# Fitting an antibody Fv to the helix and strands of an acylphosphatase

The starting design is an antibody Fv that lies across a helix and the neighbouring strands of acylphosphatase from Azovibrio restrictus. Its heavy chain sits mainly on the helix, and its light chain mainly on the strands. All structures and outcomes here are computed, with a model's rating of the interface standing in for measured binding.

Target sequence: MKSETMHLLISGLVQGVGYRASLQREATARHIEGWVRNLASGQVEALVCGTPFAIDSLLDWARQGPPGARVDEIGCEPSSASVPPGYGFQVHPSP

Starting Fv: VH: QVQLTESGPGLVAPSQSLSITCTVSGFSMDIPLTHWVRQPPGKGLEWLVVIGDGGIPTYNSALKSRLSISKDNSKSQVFLKMNSLQTDDTAMYYCARGFSMLYWGQGTTLTVSS VL: DIELTQSPATLSVTPGDSVSLSCRASQSIRLEVHWYQQKSHESPRLLIKYWNSRLSGIPSRFSGSGSGTDFTLSINSVETEDFGMYFCQQSLKIKDTFGGGTKLEIK

Co-folded model of the target and the binder:
Amino acid sequence: MKSETMHLLISGLVQGVGYRASLQREATARHIEGWVRNLASGQVEALVCGTPFAIDSLLDWARQGPPGARVDEIGCEPSSASVPPGYGFQVHPSP
Amino acid sequence: QVQLTESGPGLVAPSQSLSITCTVSGFSMDIPLTHWVRQPPGKGLEWLVVIGDGGIPTYNSALKSRLSISKDNSKSQVFLKMNSLQTDDTAMYYCARGFSMLYWGQGTTLTVSS
Amino acid sequence: DIELTQSPATLSVTPGDSVSLSCRASQSIRLEVHWYQQKSHESPRLLIKYWNSRLSGIPSRFSGSGSGTDFTLSINSVETEDFGMYFCQQSLKIKDTFGGGTKLEIK
């Protein structure tokens, strides 16, 4: 199956609730590579690379997030960015 | 392969309550989001509610006071309840799964009539 | 909540015609629009996700375009199996919404 890359921008009460660690765990379980980070705006930003099915499954989880999160919006756009093969799924520092 | 099956009462009198069940099978990696969507005869689709594994639902604002959703993960079932039924609640009721609603059941018809 | 307005409500065509179905959002939904086909007495079927991504097995005569508030589903050379209802849906806001639908029918 061919991989695709999506850029995510997640809004709501999504920082300080374990969202990044949970997303890392869920992405890793689905063999999705990429990264996640907090933004100063209060949003969570991610780059996700995997099969269309795996990404759809991850987005299914991401709409709810971990306990304590309130997800209001998920922006999801195709991206030409990439990570090296074998990168795994990493939590990145805030910009 | 993912399969969804709705089951419900078929015919209900006005002012009574609807209770319908969505049974999910066949998915090796659990997809937590389940939606309910309805379609009155000859009309469009109306999204009702979504619930995930955390059990915290998000409801259509216009219908929130009449809707209740719950789940039993051990039976892979999601339950929709709607109170105070009126004739304009007559519709096909679907469950659907996935962020982009890739998986749909066949639907169950509810007729609200005296 | 985001409203989606689909036009036209009905589109009567002959097989072989090419058509465009419009979906307009009440506020920007960026690229977060999805298109469904529903044939008579069937459940909706996802055709296109994220404005222009066709699902596996969907014929190439179906394509999506647009951004922001204005989106189009195009069908090049309509075939007899294409008649039915078409719905757009937004996923930017967690409270999903559907457009009212466009009926594609034989002339």

Numbering is sequential along each chain. Binder residues are marked heavy or light, and residues with no chain name belong to the target.

On the helix, heavy L33 rests against D60 and R63, heavy S100 hydrogen-bonds to D56, and light D96 forms a salt bridge with R63. Heavy F99 lies between helix and strand, against L59, R63 and I74. Light L92 and light I94 make backbone-to-backbone hydrogen bonds with I74 and D72, while light K93 pairs with E73.

Each candidate is made from the best design so far, called the reference, and compared with it.

## The rim of the site and CDR-H3

The first candidate, heavy P32->Y/light E32->S, scores above the starting design and becomes the reference. In CDR-H1, the proline only grazed D60. The tyrosine lies against the target's R30, D60 and W61, with a hydrogen bond to that arginine and another from its backbone to D60. In CDR-L1, the serine gives up the glutamate's packing on G75 and C76 and its hydrogen bond to the C76 backbone. Better coverage of the helix may explain the gain, but so may removing an acid near the target's E73 and E77. Both substitutions are carried forward.

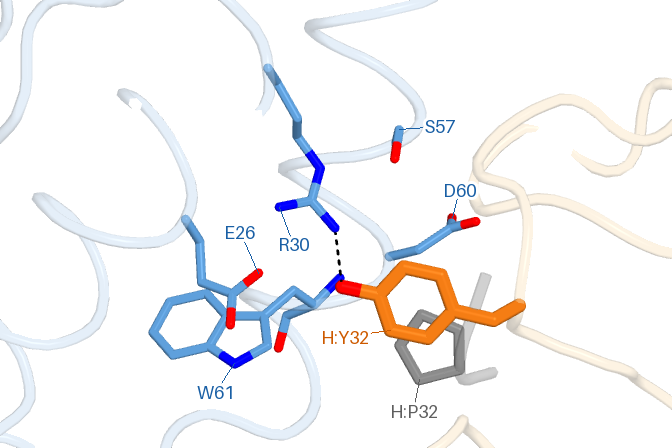
Heavy P32->Y beside the target's R30, D60 and W61, with the old side chain in gray, the new one in orange and target residues in blue. Each close-up shows one of several predicted models, with close polar atoms joined by dashes; some don't hold up in repeat predictions, and the text doesn't count them.

Light N52->K scores about level with the reference and is not kept. Neither side chain at this CDR-L2 position makes lasting contact with the target, so the added charge appears to have no partner.

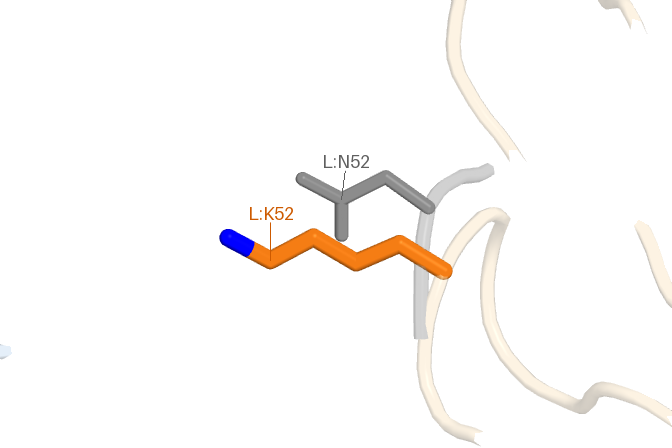
Light N52->K, with no target residue near enough to be drawn.

With heavy S100->D, the candidate scores far below the reference. The serine, in CDR-H3, now only brushes D56, and the variant cannot be placed on the target with confidence. Repulsion between the new aspartate and D56 is a plausible cause, although there are no reliable contacts to confirm it.

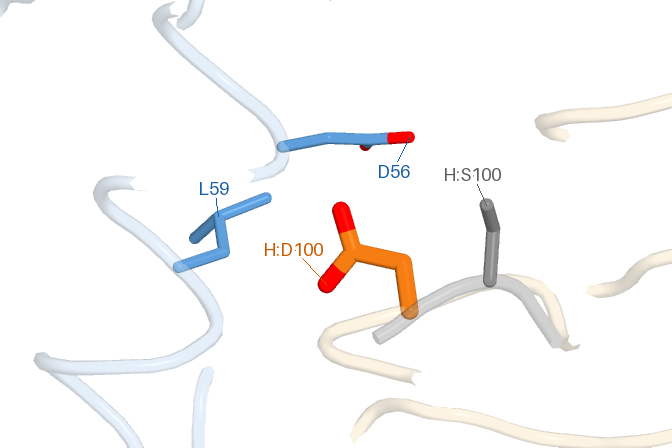
Heavy S100->D near D56 and L59, with the variant laid onto the reference's pose.

Heavy F99->I/light S32->T leaves the score essentially unchanged, and the reference stands. The isoleucine retains the packing on L59 and R63 and the backbone hydrogen bond to D60, but falls short of I74. The threonine skims I74, G75 and C76 as the serine did. Light Y50 gains contact with L59, which may offset the smaller side chain at heavy 99.

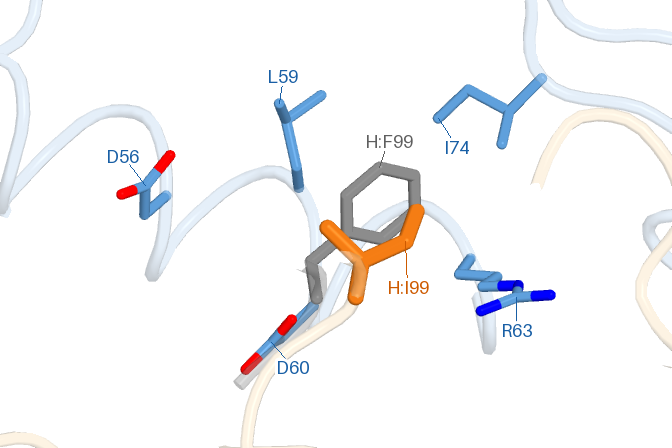
Heavy F99->I among D56, L59, D60, R63 and I74.

Heavy G55->F also scores on a par with the reference and is set aside. The CDR-H2 glycine lay just within reach of Q64, and the ring finds no steady contact at all. Elsewhere, heavy L33 gains a backbone hydrogen bond to D60, while heavy Y32 loses its bond to the target's R30.

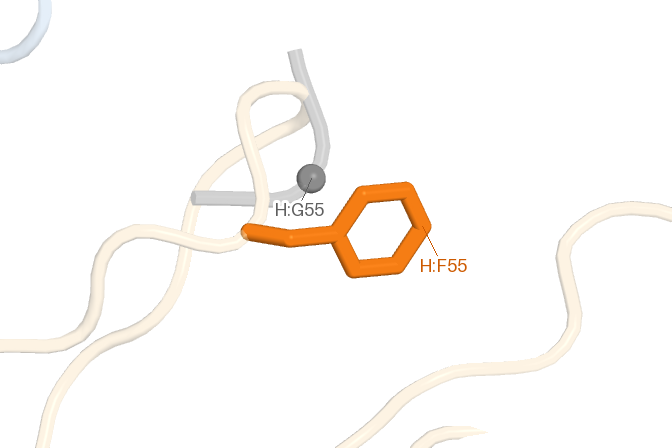
Heavy G55->F, with no target residue close enough to appear.

The pair heavy S100->K/light L92->V scores below the reference. This happens even though the lysine forms a salt bridge with D56, and the valine, in CDR-L3, preserves the leucine's packing on E73 and backbone bond to I74. The same exchange of hydrogen bonds at heavy L33 and heavy Y32 recurs. The contacts do not explain the drop, and neither substitution can be blamed alone. A new salt bridge evidently does not guarantee stronger predicted binding.

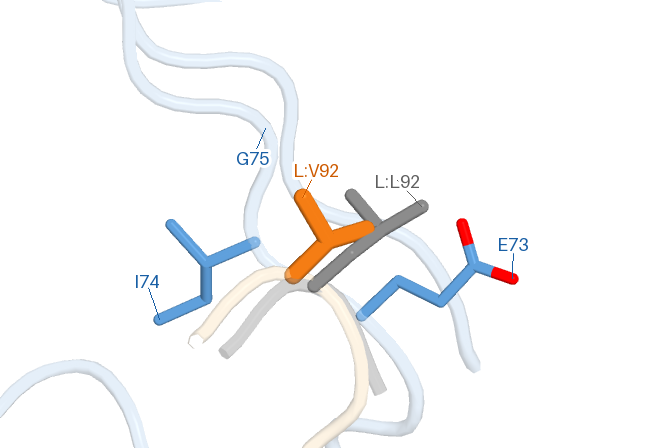
Light L92->V beside E73, I74 and G75.

## Around the target's R63 and Q64

Heavy L33->I makes no real difference to the score and is not adopted. Isoleucine packs on D60 and R63 as leucine does, suggesting that either branching pattern fits. The bond from heavy Y32 to the target's R30 disappears again, with no evident cost.

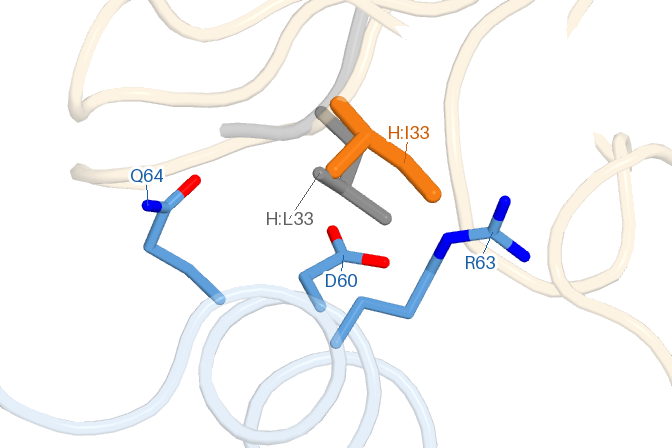
Heavy L33->I next to D60, R63 and Q64.

The candidate with heavy G52->A scores much like the reference, which stays in place. The added methyl group in CDR-H2 turns a glancing touch on Q64 into packing, apparently too small a gain to matter.

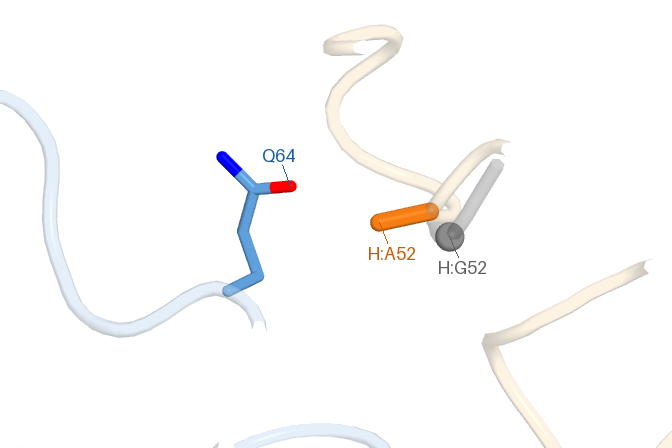
Heavy G52->A beside Q64.

Light D96->N scores below the reference. The CDR-L3 aspartate formed a salt bridge with R63, whereas the asparagine hardly reaches it. Because the two side chains are nearly the same size, the result points to the negative charge as the useful feature.

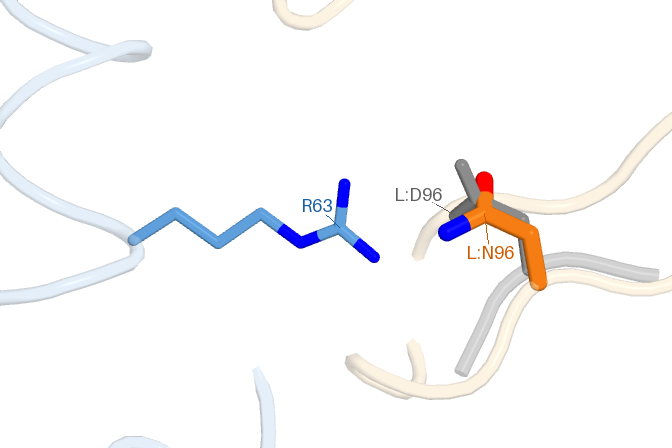
Light D96->N facing R63.

For heavy L33->G/F99->L, the score falls below that of the reference. Glycine makes a backbone hydrogen bond to D60 but has no side chain to pack on D60 and R63. Leucine at heavy 99 contacts L59, D60 and R63 and misses I74. Light Y50 picks up L59, and the backbone of light S91 bonds to R63. Since the earlier isoleucine candidate lost I74 without penalty, the missing side chain at heavy 33 is the likelier cause, though it is not tested alone.

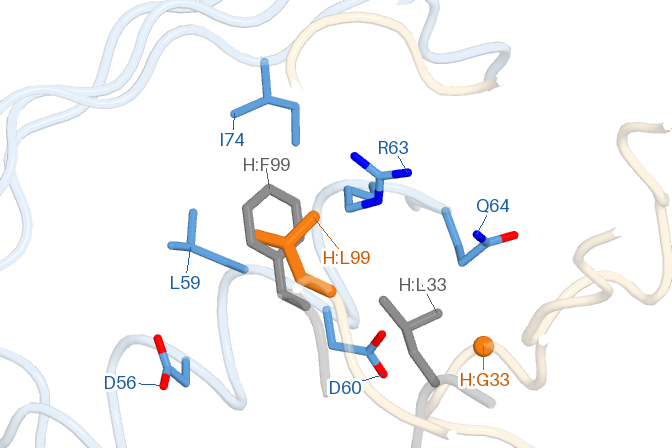
Heavy L33->G/F99->L with D56, L59, D60, R63, Q64 and I74.

Heavy V50->L scores neither above nor below the reference to any clear degree, and is dropped. The valine, in CDR-H2, had no consistent target contact, and the longer leucine only grazes R63 and Q64. Heavy Y32 again lets go of the target's R30.

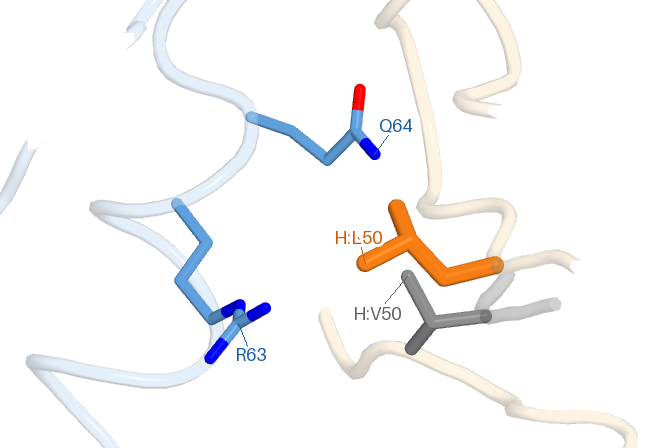
Heavy V50->L near R63 and Q64.

Shortening a CDR-L3 side chain with light I94->V gives about the same score, so the isoleucine stays. Valine reproduces its packing on R63, V71 and D72 and its backbone hydrogen bonds to R63 and D72, so the extra carbon seems dispensable. The heavy Y32 bond to the target's R30 is absent here too.

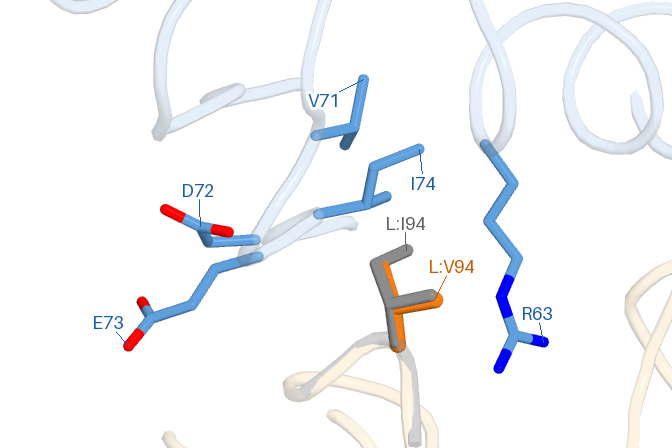
Light I94->V against R63, V71 and D72.

Heavy D53->R scores far above the reference and takes its place. The CDR-H2 aspartate made only marginal contact with Q64. The arginine packs along W61 and Q64 and hydrogen-bonds to the backbones of W61 and G65, while its own backbone bonds to Q64. This is where the target helix ends, and carbonyl groups exposed at a helix end suit a long, positive hydrogen-bond donor. That match probably accounts for the gain. Nearby, heavy L33 trades packing on D60 for a backbone bond to it, and heavy Y32 loses its bond to the target's R30.

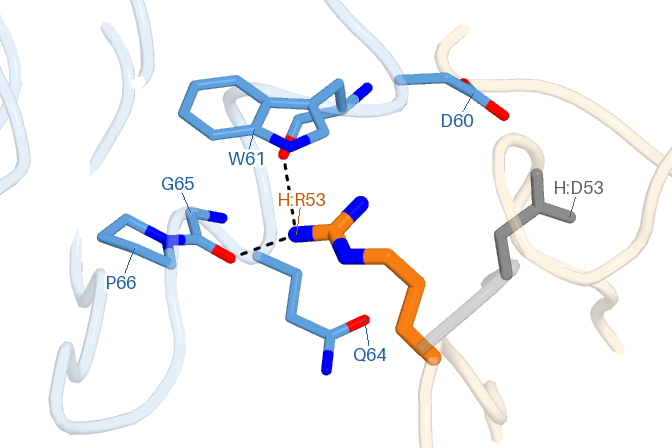
Heavy D53->R beside W61, Q64, G65 and P66.

## Between the helix and the strands

With heavy F99->M, the candidate scores above the arginine-bearing reference and is carried forward. Methionine keeps the ring's contacts with L59, R63 and I74 and the backbone bond to D60, and it also reaches C76. Its flexible, unbranched chain may follow this hydrophobic groove better than a rigid ring. The light chain adjusts as well: light R30 packs on L9, and light S91 and light K93 take over from light I94 in making backbone bonds to R63. Light K49 loses a salt bridge with D56.

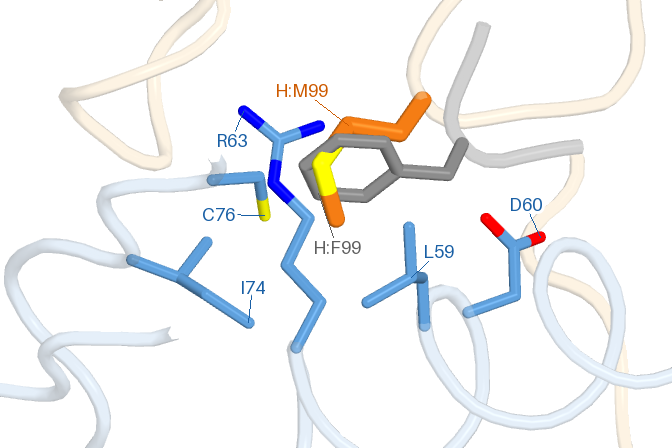
Heavy F99->M among L59, D60, R63, I74 and C76.

Light R30->F/I94->S scores far below the reference and is discarded. In CDR-L1, the arginine packed on L9 and formed a salt bridge with E77, and the phenylalanine holds neither contact. The serine keeps the backbone bond to D72 and adds a hydrogen bond to the V71 backbone, but loses the packing on R63, V71 and D72. The light D96 salt bridge with R63 and the heavy M99 contact with C76 also vanish. New polar contacts from light S32, light K49 and light L92 do not appear to compensate. Either substitution, or both, could be responsible.

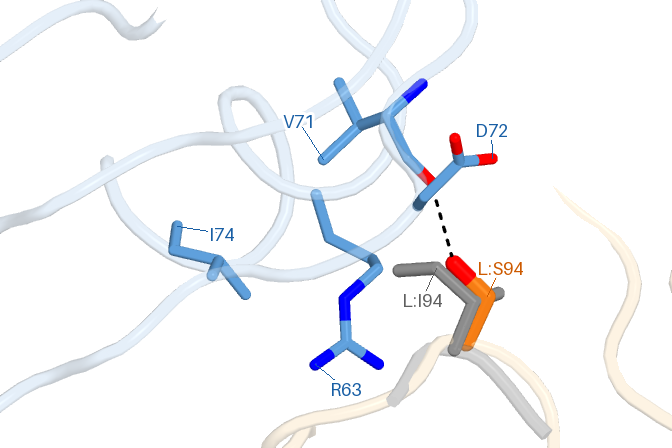
Light I94->S beside R63, V71, D72 and I74.

## The whole interface

The best design carries heavy P32->Y/D53->R/F99->M and light E32->S. It scores far above the starting design, and its interface is predicted with confidence.

Final Fv: VH: QVQLTESGPGLVAPSQSLSITCTVSGFSMDIYLTHWVRQPPGKGLEWLVVIGRGGIPTYNSALKSRLSISKDNSKSQVFLKMNSLQTDDTAMYYCARGMSMLYWGQGTTLTVSS VL: DIELTQSPATLSVTPGDSVSLSCRASQSIRLSVHWYQQKSHESPRLLIKYWNSRLSGIPSRFSGSGSGTDFTLSINSVETEDFGMYFCQQSLKIKDTFGGGTKLEIK

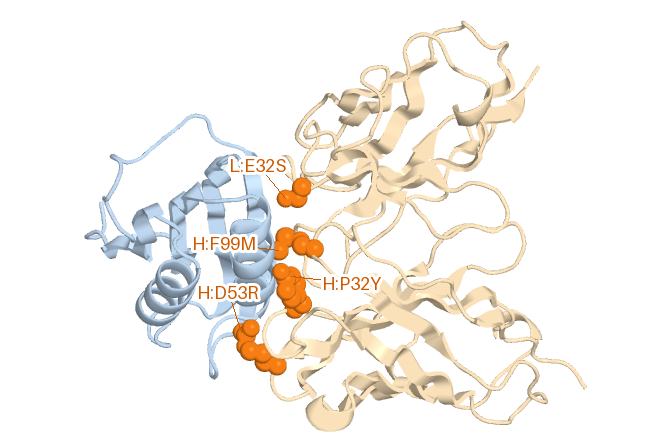
The final complex, with the target in pale blue, the binder in pale orange and the side chains that differ from the start as orange spheres.

On the helix, the predictions favor arginine at heavy 53 to meet the backbone of W61 and G65, and an acid at light 96 to pair with R63. Heavy 33 suits leucine or isoleucine against D60 and R63. Tyrosine at heavy 32, finally resting on S57 and D60, is favored together with serine at light 32, although its bond to the target's R30 seems expendable.

Toward the strands, the predictions favor methionine at heavy 99 to span L59, I74 and C76. They support keeping the CDR-L3 backbone paired with D72 and I74, with isoleucine or valine at light 94. Positive residues at light 30 and light 93 complement E77 and E73, though neither is tested alone.

The predictions argue against an acid at heavy 100 near D56, and against neutralizing light 96. Stripping the hydrophobic side chain from heavy 33 or light 94 also looks risky, on the evidence of paired substitutions. Extra bulk or charge at heavy 50, heavy 52, heavy 55 or light 52, where the side chains tried meet the target lightly or not at all, brings no predicted gain in binding.